Q: How does this starting nanobody sit on mannose-6-phosphate isomerase from Enterococcus faecium?

Nanobody: QVQLQESGGGLVQAGGSLRLSCAASGSDFDLMVFGWYRQAPGKQRELVAHSGRLFSNNYADSVKGRFTISRDNAKNTVYLQMNSLKPEDTAVYYCNADSFSRKYPPYEYWGQGTQVTVSS

Target: MKARADLRRKPRHVKYFPGCSRELLCRCKYFETERICVNKGFSFSVLESSFQVLMCTEGIGGIETPTLTKVLRFNKGDTIFIPAGMGRCHIIGDATLLKIRC

This is the structural model for those sequences.
Amino acid sequence: MKARADLRRKPRHVKYFPGCSRELLCRCKYFETERICVNKGFSFSVLESSFQVLMCTEGIGGIETPTLTKVLRFNKGDTIFIPAGMGRCHIIGDATLLKIRC
Amino acid sequence: QVQLQESGGGLVQAGGSLRLSCAASGSDFDLMVFGWYRQAPGKQRELVAHSGRLFSNNYADSVKGRFTISRDNAKNTVYLQMNSLKPEDTAVYYCNADSFSRKYPPYEYWGQGTQVTVSS
Repeated sequence: MKARADLRRKPRHVKYFPGCSRELLCRCKYFETERICVNKGFSFSVLESSFQVLMCTEGIGGIETPTLTKVLRFNKGDTIFIPAGMGRCHIIGDATLLKIRC
Repeated sequence: QVQLQESGGGLVQAGGSLRLSCAASGSDFDLMVFGWYRQAPGKQRELVAHSGRLFSNNYADSVKGRFTISRDNAKNTVYLQMNSLKPEDTAVYYCNADSFSRKYPPYEYWGQGTQVTVSS
């Protein structure tokens, strides 16, 4: 019998919100990685303690930040670096993202 | 197909008001953000107002305090309320949208424009 199935018996911890779902993929000493499936939008904050990175793995979206005059478009294959201290950000779209923070 | 249809333009005396409307069809309105631009004869098109989903709207300095962008999700319509109009506001006004739905390429759209003329 193969022991491969024990890795697949752990339930996924997907949290559902209006307009998105979020799943913690990895948390280690230095990084936290989330998968976020966006079907409308979600908001998050980028505090002084850490920058954040968004990687679009599927679909398209846009990001709103306090410093932008209009929504910045992104699509599959794009990576967005958000400096520490940016504050409140909002994603609109139909996309799958990886969000990485330290 | 996404289509944007402006209305509400016309001739108005200085100090007057107009409300422009932009009806969006053929799209998922919840996945769109909108702006209003204007172009006077012989000038480049300029951003007048931009509305995202959650943040404060952005306005050109020349219209702050006089113009207000808004949206009505039930009617799939975006508005530009223009108060205290001045002759320098005379232009063709265009509705612009960015769509973030995968279903509807291209992802940027323009209306045909509506003329606003402000007389002394």

A: It lies across several strands and their adjoining loops. With each chain numbered sequentially, CDR1 meets target Lys40, CDR2 covers the area around target Glu64 and His90, and CDR3 reaches target Arg73 and Asp94. Binder Phe100 rests against target Gly61, Gly62, Val71, Arg73 and Ile92. Every structure and outcome here is computed rather than measured.

Q: Binder Asp30 forms a salt bridge with target Lys40. Is D30Y a gain, a loss or neutral for binding?

A: Neutral, by prediction. Tyrosine still lies against the lysine, suggesting that the charge pair is replaceable. The starting design remains the baseline.

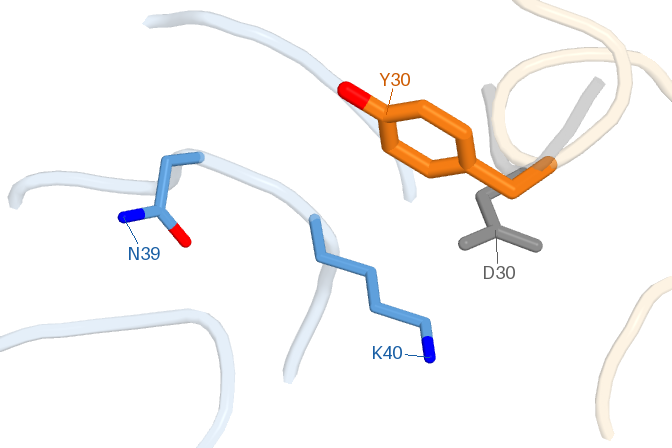
D30Y beside target Asn39 and Lys40, with the old side chain gray, the new one orange and target residues blue. These views use one predicted model apiece and draw its polar contacts as dashes; a bond that most other predictions lack is treated as absent in the text.

Q: His50 touches target Lys70 and Val71, while Gly52 grazes target Glu64 and Val71. Would dropping the H50R, G52I mutant mean missing a better binder?

A: No, predicted binding is about the same. Arg50 keeps only the lysine contact, and Ile52 hardly reaches the target. Nearby CDR2 gains and losses may cancel.

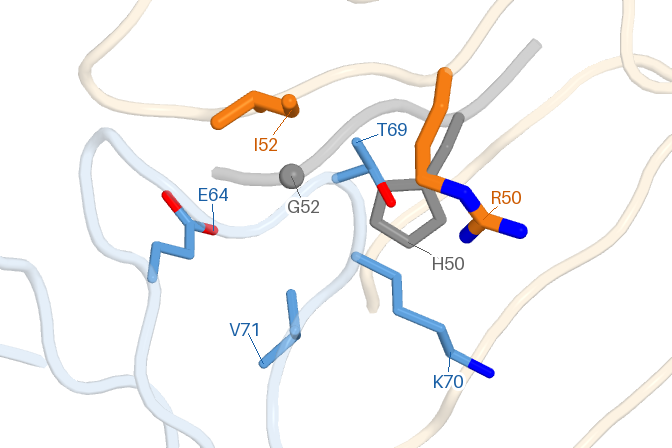
H50R and G52I near target Glu64, Thr69, Lys70 and Val71.

Q: Asp98 pairs with target Arg73, while Tyr107 touches target Ile60 and hydrogen-bonds to that arginine through its backbone. Would D98V with Y107G compromise the hold?

A: Unlikely; the modelled hold stays similar. The salt bridge and the tyrosine's interactions largely vanish, but Val98 leans on the arginine and binder Val33 reaches target Ile92, possibly compensating.

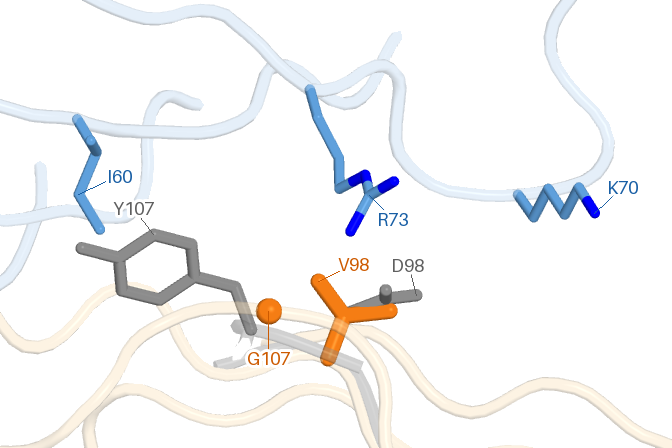
D98V and Y107G near target Ile60, Lys70 and Arg73.

Q: G52N and F100P replace the scarcely engaged glycine and the ring over target Gly61 and Gly62. Is this mutant predicted to bind more strongly?

A: No, far more weakly, and it cannot be placed reliably on the target. Proline may vacate the ring's site and distort CDR3, though the pair doesn't isolate either mutation.

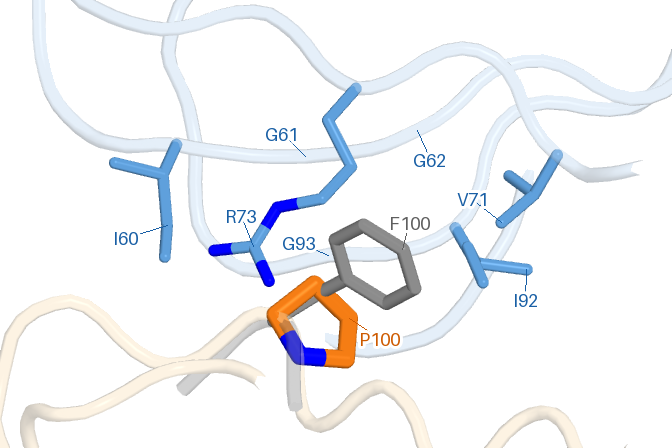
F100P among target Gly61, Gly62, Val71, Arg73 and Ile92.

Q: The backbone of Ser99 hydrogen-bonds to target Arg73. Does S99V bring stronger binding than the baseline?

A: Yes, stronger binding is predicted, and this becomes the baseline. Valine keeps that bond, while binder Leu54 and Arg102 add backbone hydrogen bonds to target Glu64 and Asp94, respectively. The effect looks indirect, perhaps because a branched side chain steadies the loop.

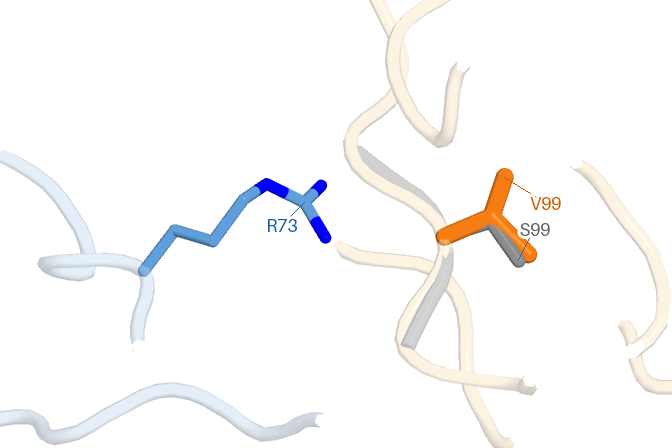
S99V beside target Arg73.

Q: Tyr107 still touches target Ile60 and bonds to target Arg73. How would you label Y107H: gain, loss or neutral?

A: A predicted loss. Histidine gives up both interactions and only brushes the arginine, although binder Glu108 now pairs with target Lys70. Losing the tyrosine's contacts may be costly without the compensation possible in the D98V, Y107G mutant.

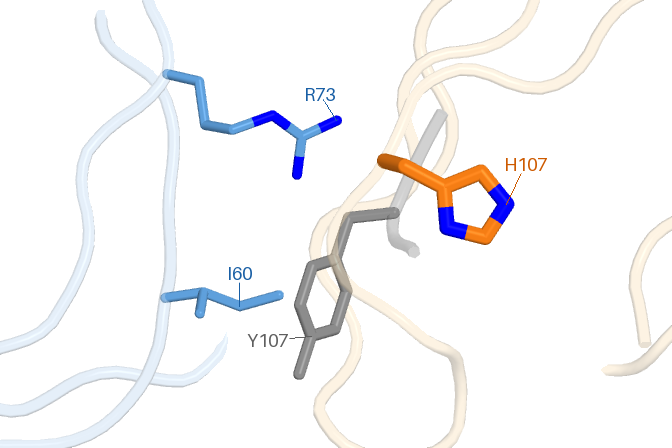
Y107H beside target Ile60 and Arg73.

Q: Y107E replaces the same tyrosine. Would I miss a better binder by leaving it out?

A: No, drop it; predicted binding declines. The backbone bond survives and binder Glu108 again pairs with target Lys70, but contact with target Ile60 goes. That suggests the ring's nonpolar contact matters in this baseline.

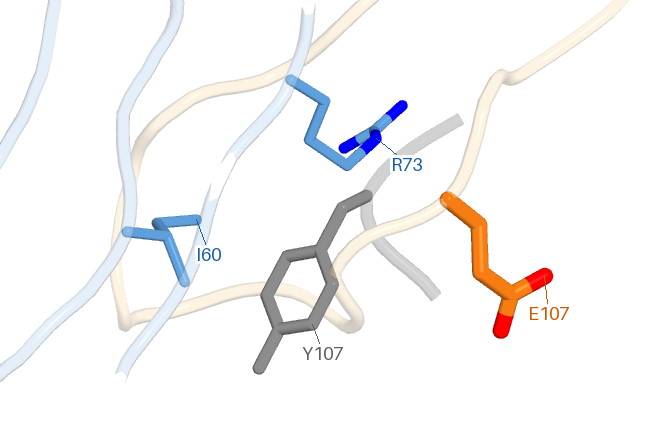
Y107E beside target Ile60 and Arg73.

Q: Arg53 touches target Ile92 and bonds through its backbone to target Glu64. Phe55 covers target Glu64, Thr65, Pro66 and Arg88. Would R53Y with F55Y loosen the hold?

A: Probably not; the computed hold is about the same. Tyr53 keeps the bond and meets target His90, while Tyr55 has no lasting contact. The contacts don't explain why that loss is tolerated.

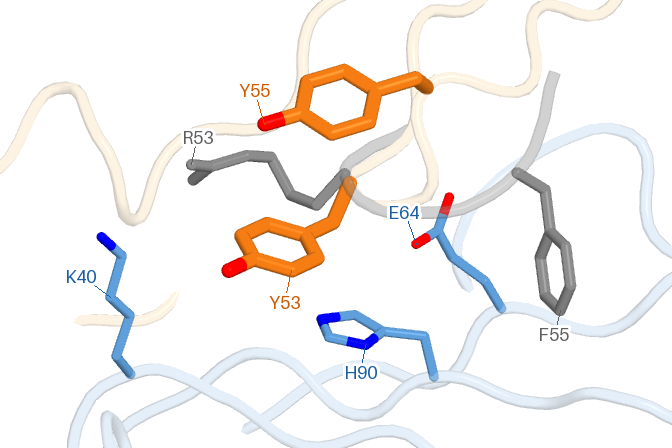
R53Y and F55Y near target Lys40, Glu64 and His90, with the old binder laid onto the new pose.

Q: Leu31 touches target Lys40 and Gly93, and Phe100 covers its patch and shares a backbone hydrogen bond with target Asp94. Is L31I with F100V expected to bind more strongly?

A: No, it is predicted to be much weaker, with no trustworthy placement. Valine may be too small to replace the ring. Both severe losses involve Phe100, but L31I could contribute.

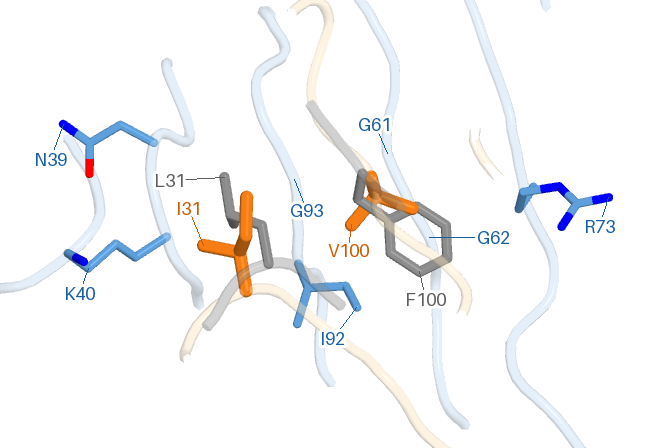
L31I and F100V near target Lys40, Gly61, Gly62, Ile92 and Gly93.

Q: Gly52 grazes target Glu64, and Asp98 pairs with target Arg73. Does G52N with D98E strengthen binding over the baseline?

A: No, predicted binding roughly matches it. Both new residues make only glancing contact, and the salt bridge goes. Asparagine's tolerance here points toward proline as the problem in the G52N, F100P mutant.

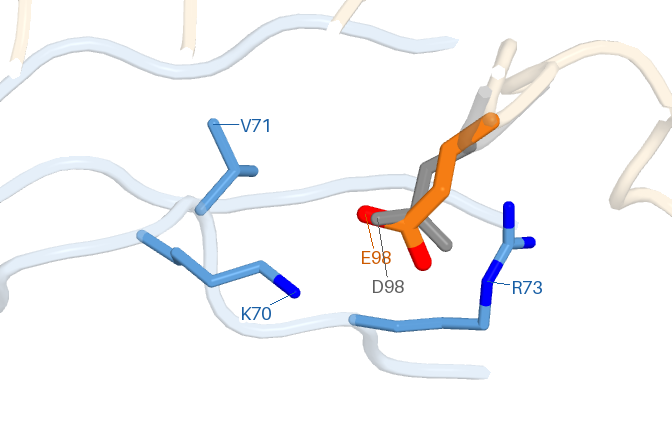
D98E near target Lys70, Val71 and Arg73.

Q: Now G52N comes with R53L, replacing the arginine against target Ile92. Gain, loss or neutral?

A: A predicted gain, and both mutations join the baseline. Leu53 keeps the backbone bond to target Glu64 and nestles against target Val71, His90 and Ile92, while Asn52 stays peripheral. Leucine plausibly suits this largely nonpolar patch, though its effect isn't isolated.

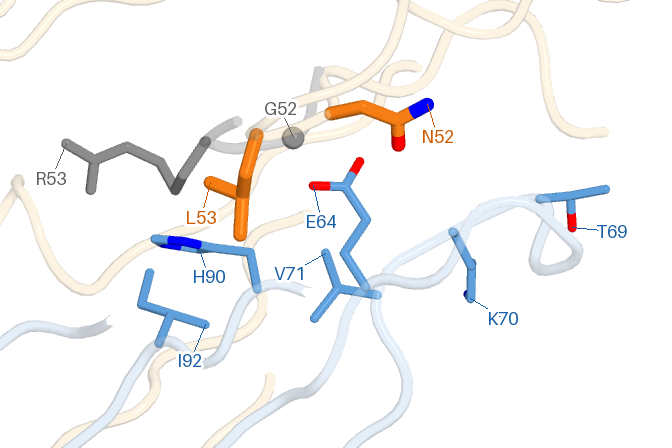
G52N and R53L near target Glu64, Val71, His90 and Ile92.

Q: L53I changes that leucine, and F55P replaces the ring over target Thr65 and Pro66. Would skipping this pair cost me a better binder?

A: No, modelled binding falls. Ile53 loses target Val71, and Pro55 makes no persistent contact. Neighbors gain contacts, but a poorer fit at 53 or proline's backbone constraint may outweigh them.

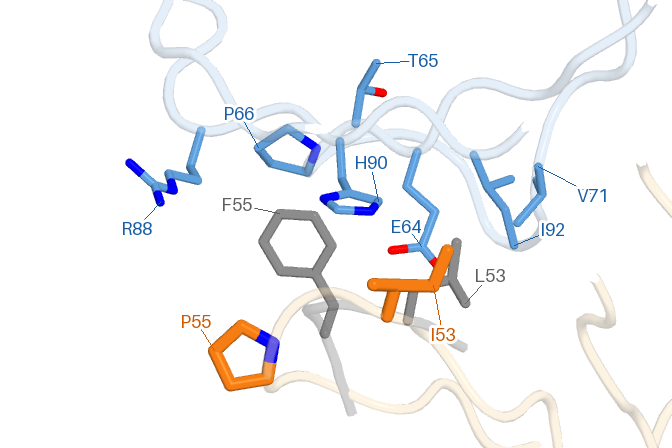
L53I and F55P near target Glu64, Pro66, Val71, His90 and Ile92.

Q: Would L31F, at the leucine against target Lys40 and Gly93, compromise the hold?

A: Yes, the prediction is weaker. Phenylalanine keeps both contacts and adds target Asn39, while binder Asp98 sits less closely against target Arg73. The contacts offer no clear cause; the extra bulk may shift the fit.

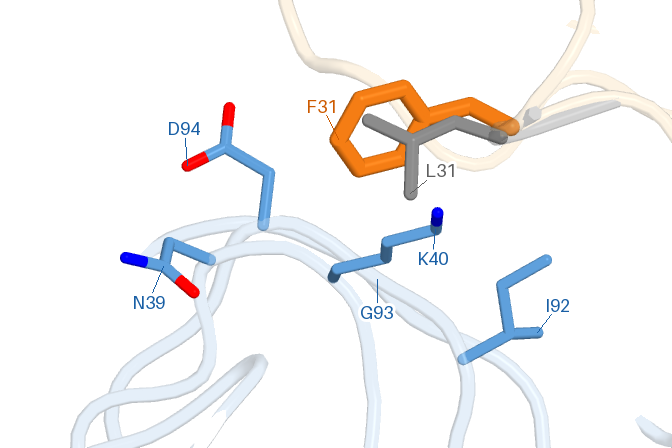
L31F near target Asn39, Lys40 and Gly93.

Q: Arg102 touches target Gly59 and holds target Asp94 by a salt bridge and hydrogen bonds. Tyr107 rests on target Ile60. Is R102Y with Y107N predicted to bind more strongly?

A: No, it appears weaker. Tyr102 touches target Gly59 and Ile60 but abandons the aspartate, while Asn107 engages only target Arg73. The lost charge pair and the lost ring at 107 may both matter.

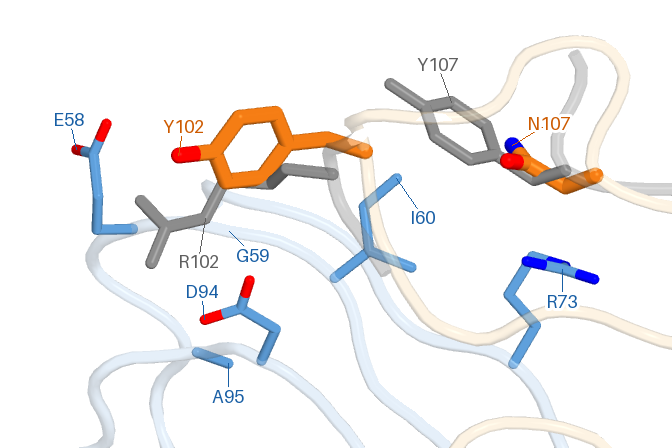
R102Y and Y107N near target Gly59, Ile60, Arg73 and Asp94.

Q: D98S replaces a partner of target Arg73, and F100L replaces the ring over the target's glycines. Do they improve on the baseline?

A: No, computed binding weakens. Ser98 disengages, Leu100 misses target Gly62 and Val71, and binder Val99 loses its backbone bond. Leucine probably covers the patch less fully than a flat ring, although either mutation could be responsible.

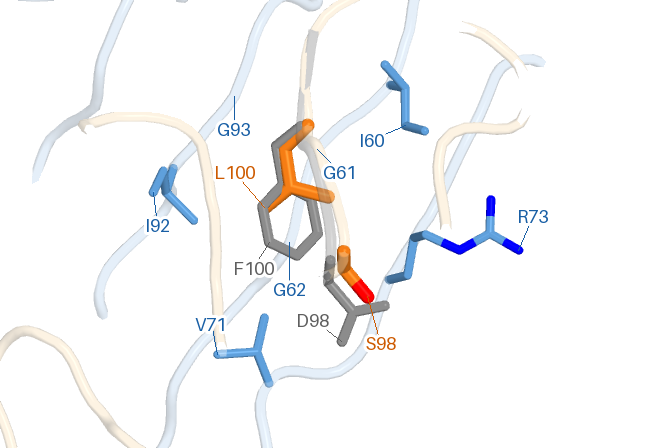
D98S and F100L near target Gly61, Gly62, Val71 and Arg73.

Q: Asn52 skims target Glu64, Thr69 and Lys70, and binder Asn58 touches that threonine. What label does N52R with N58I get?

A: A predicted gain, so both are kept. Arg52 lies against target Glu64, Ile58 retains the threonine contact, and binder Asp98 adds a salt bridge to target Lys70. Arginine's reach and charge may suit the glutamate, but the mutations' contributions can't be separated.

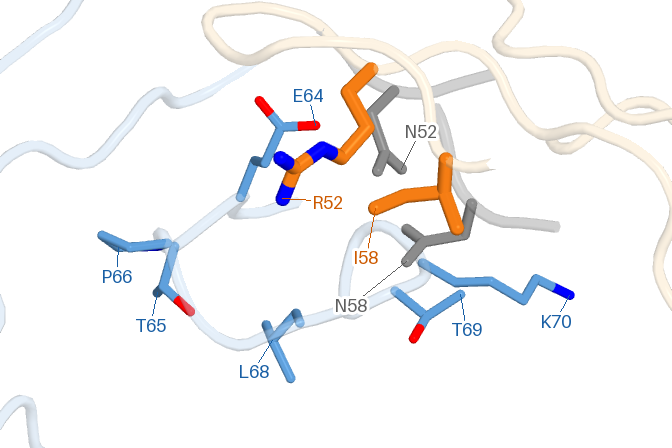
N52R and N58I near target Glu64, Thr69 and Lys70.

Q: Which design comes out best overall?

A: The one carrying N52R, R53L, N58I and S99V, with position 52 having begun as glycine. It is predicted to bind far better than the start, with a confidently modelled interface.

Its sequence: QVQLQESGGGLVQAGGSLRLSCAASGSDFDLMVFGWYRQAPGKQRELVAHSRLLFSNIYADSVKGRFTISRDNAKNTVYLQMNSLKPEDTAVYYCNADVFSRKYPPYEYWGQGTQVTVSS

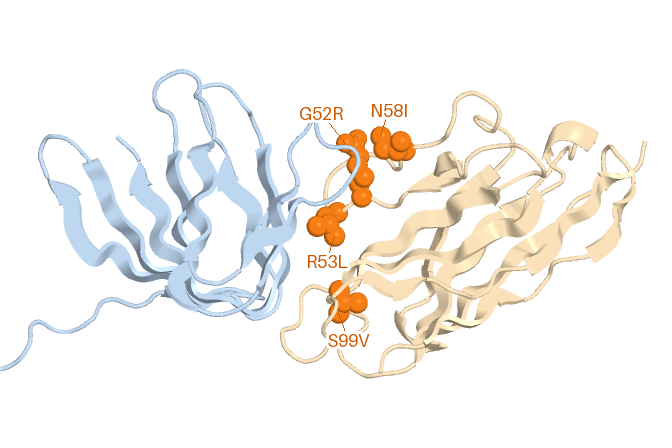
The final complex, with the target pale blue, the binder pale orange and side chains that differ from the start as orange spheres.

Q: What does this target want from a binder?

A: In CDR3, the predictions favor a flat aromatic Phe100 over target Gly61 and Gly62, a positive Arg102 at target Asp94, and Tyr107 against target Ile60, supported by branched Val99. In CDR2, they favor nonpolar Leu53 against target Val71, His90 and Ile92, a long Arg52 beside target Glu64, and Ile58 at target Thr69. Among these, only positions 99 and 107 have evidence from single mutations.

The salt bridges from binder Asp30 and Asp98 appear more negotiable. The predictions argue against phenylalanine at 31, histidine or glutamate at 107, and combinations that shrink Phe100, remove Arg102 or put proline at 55 or 100.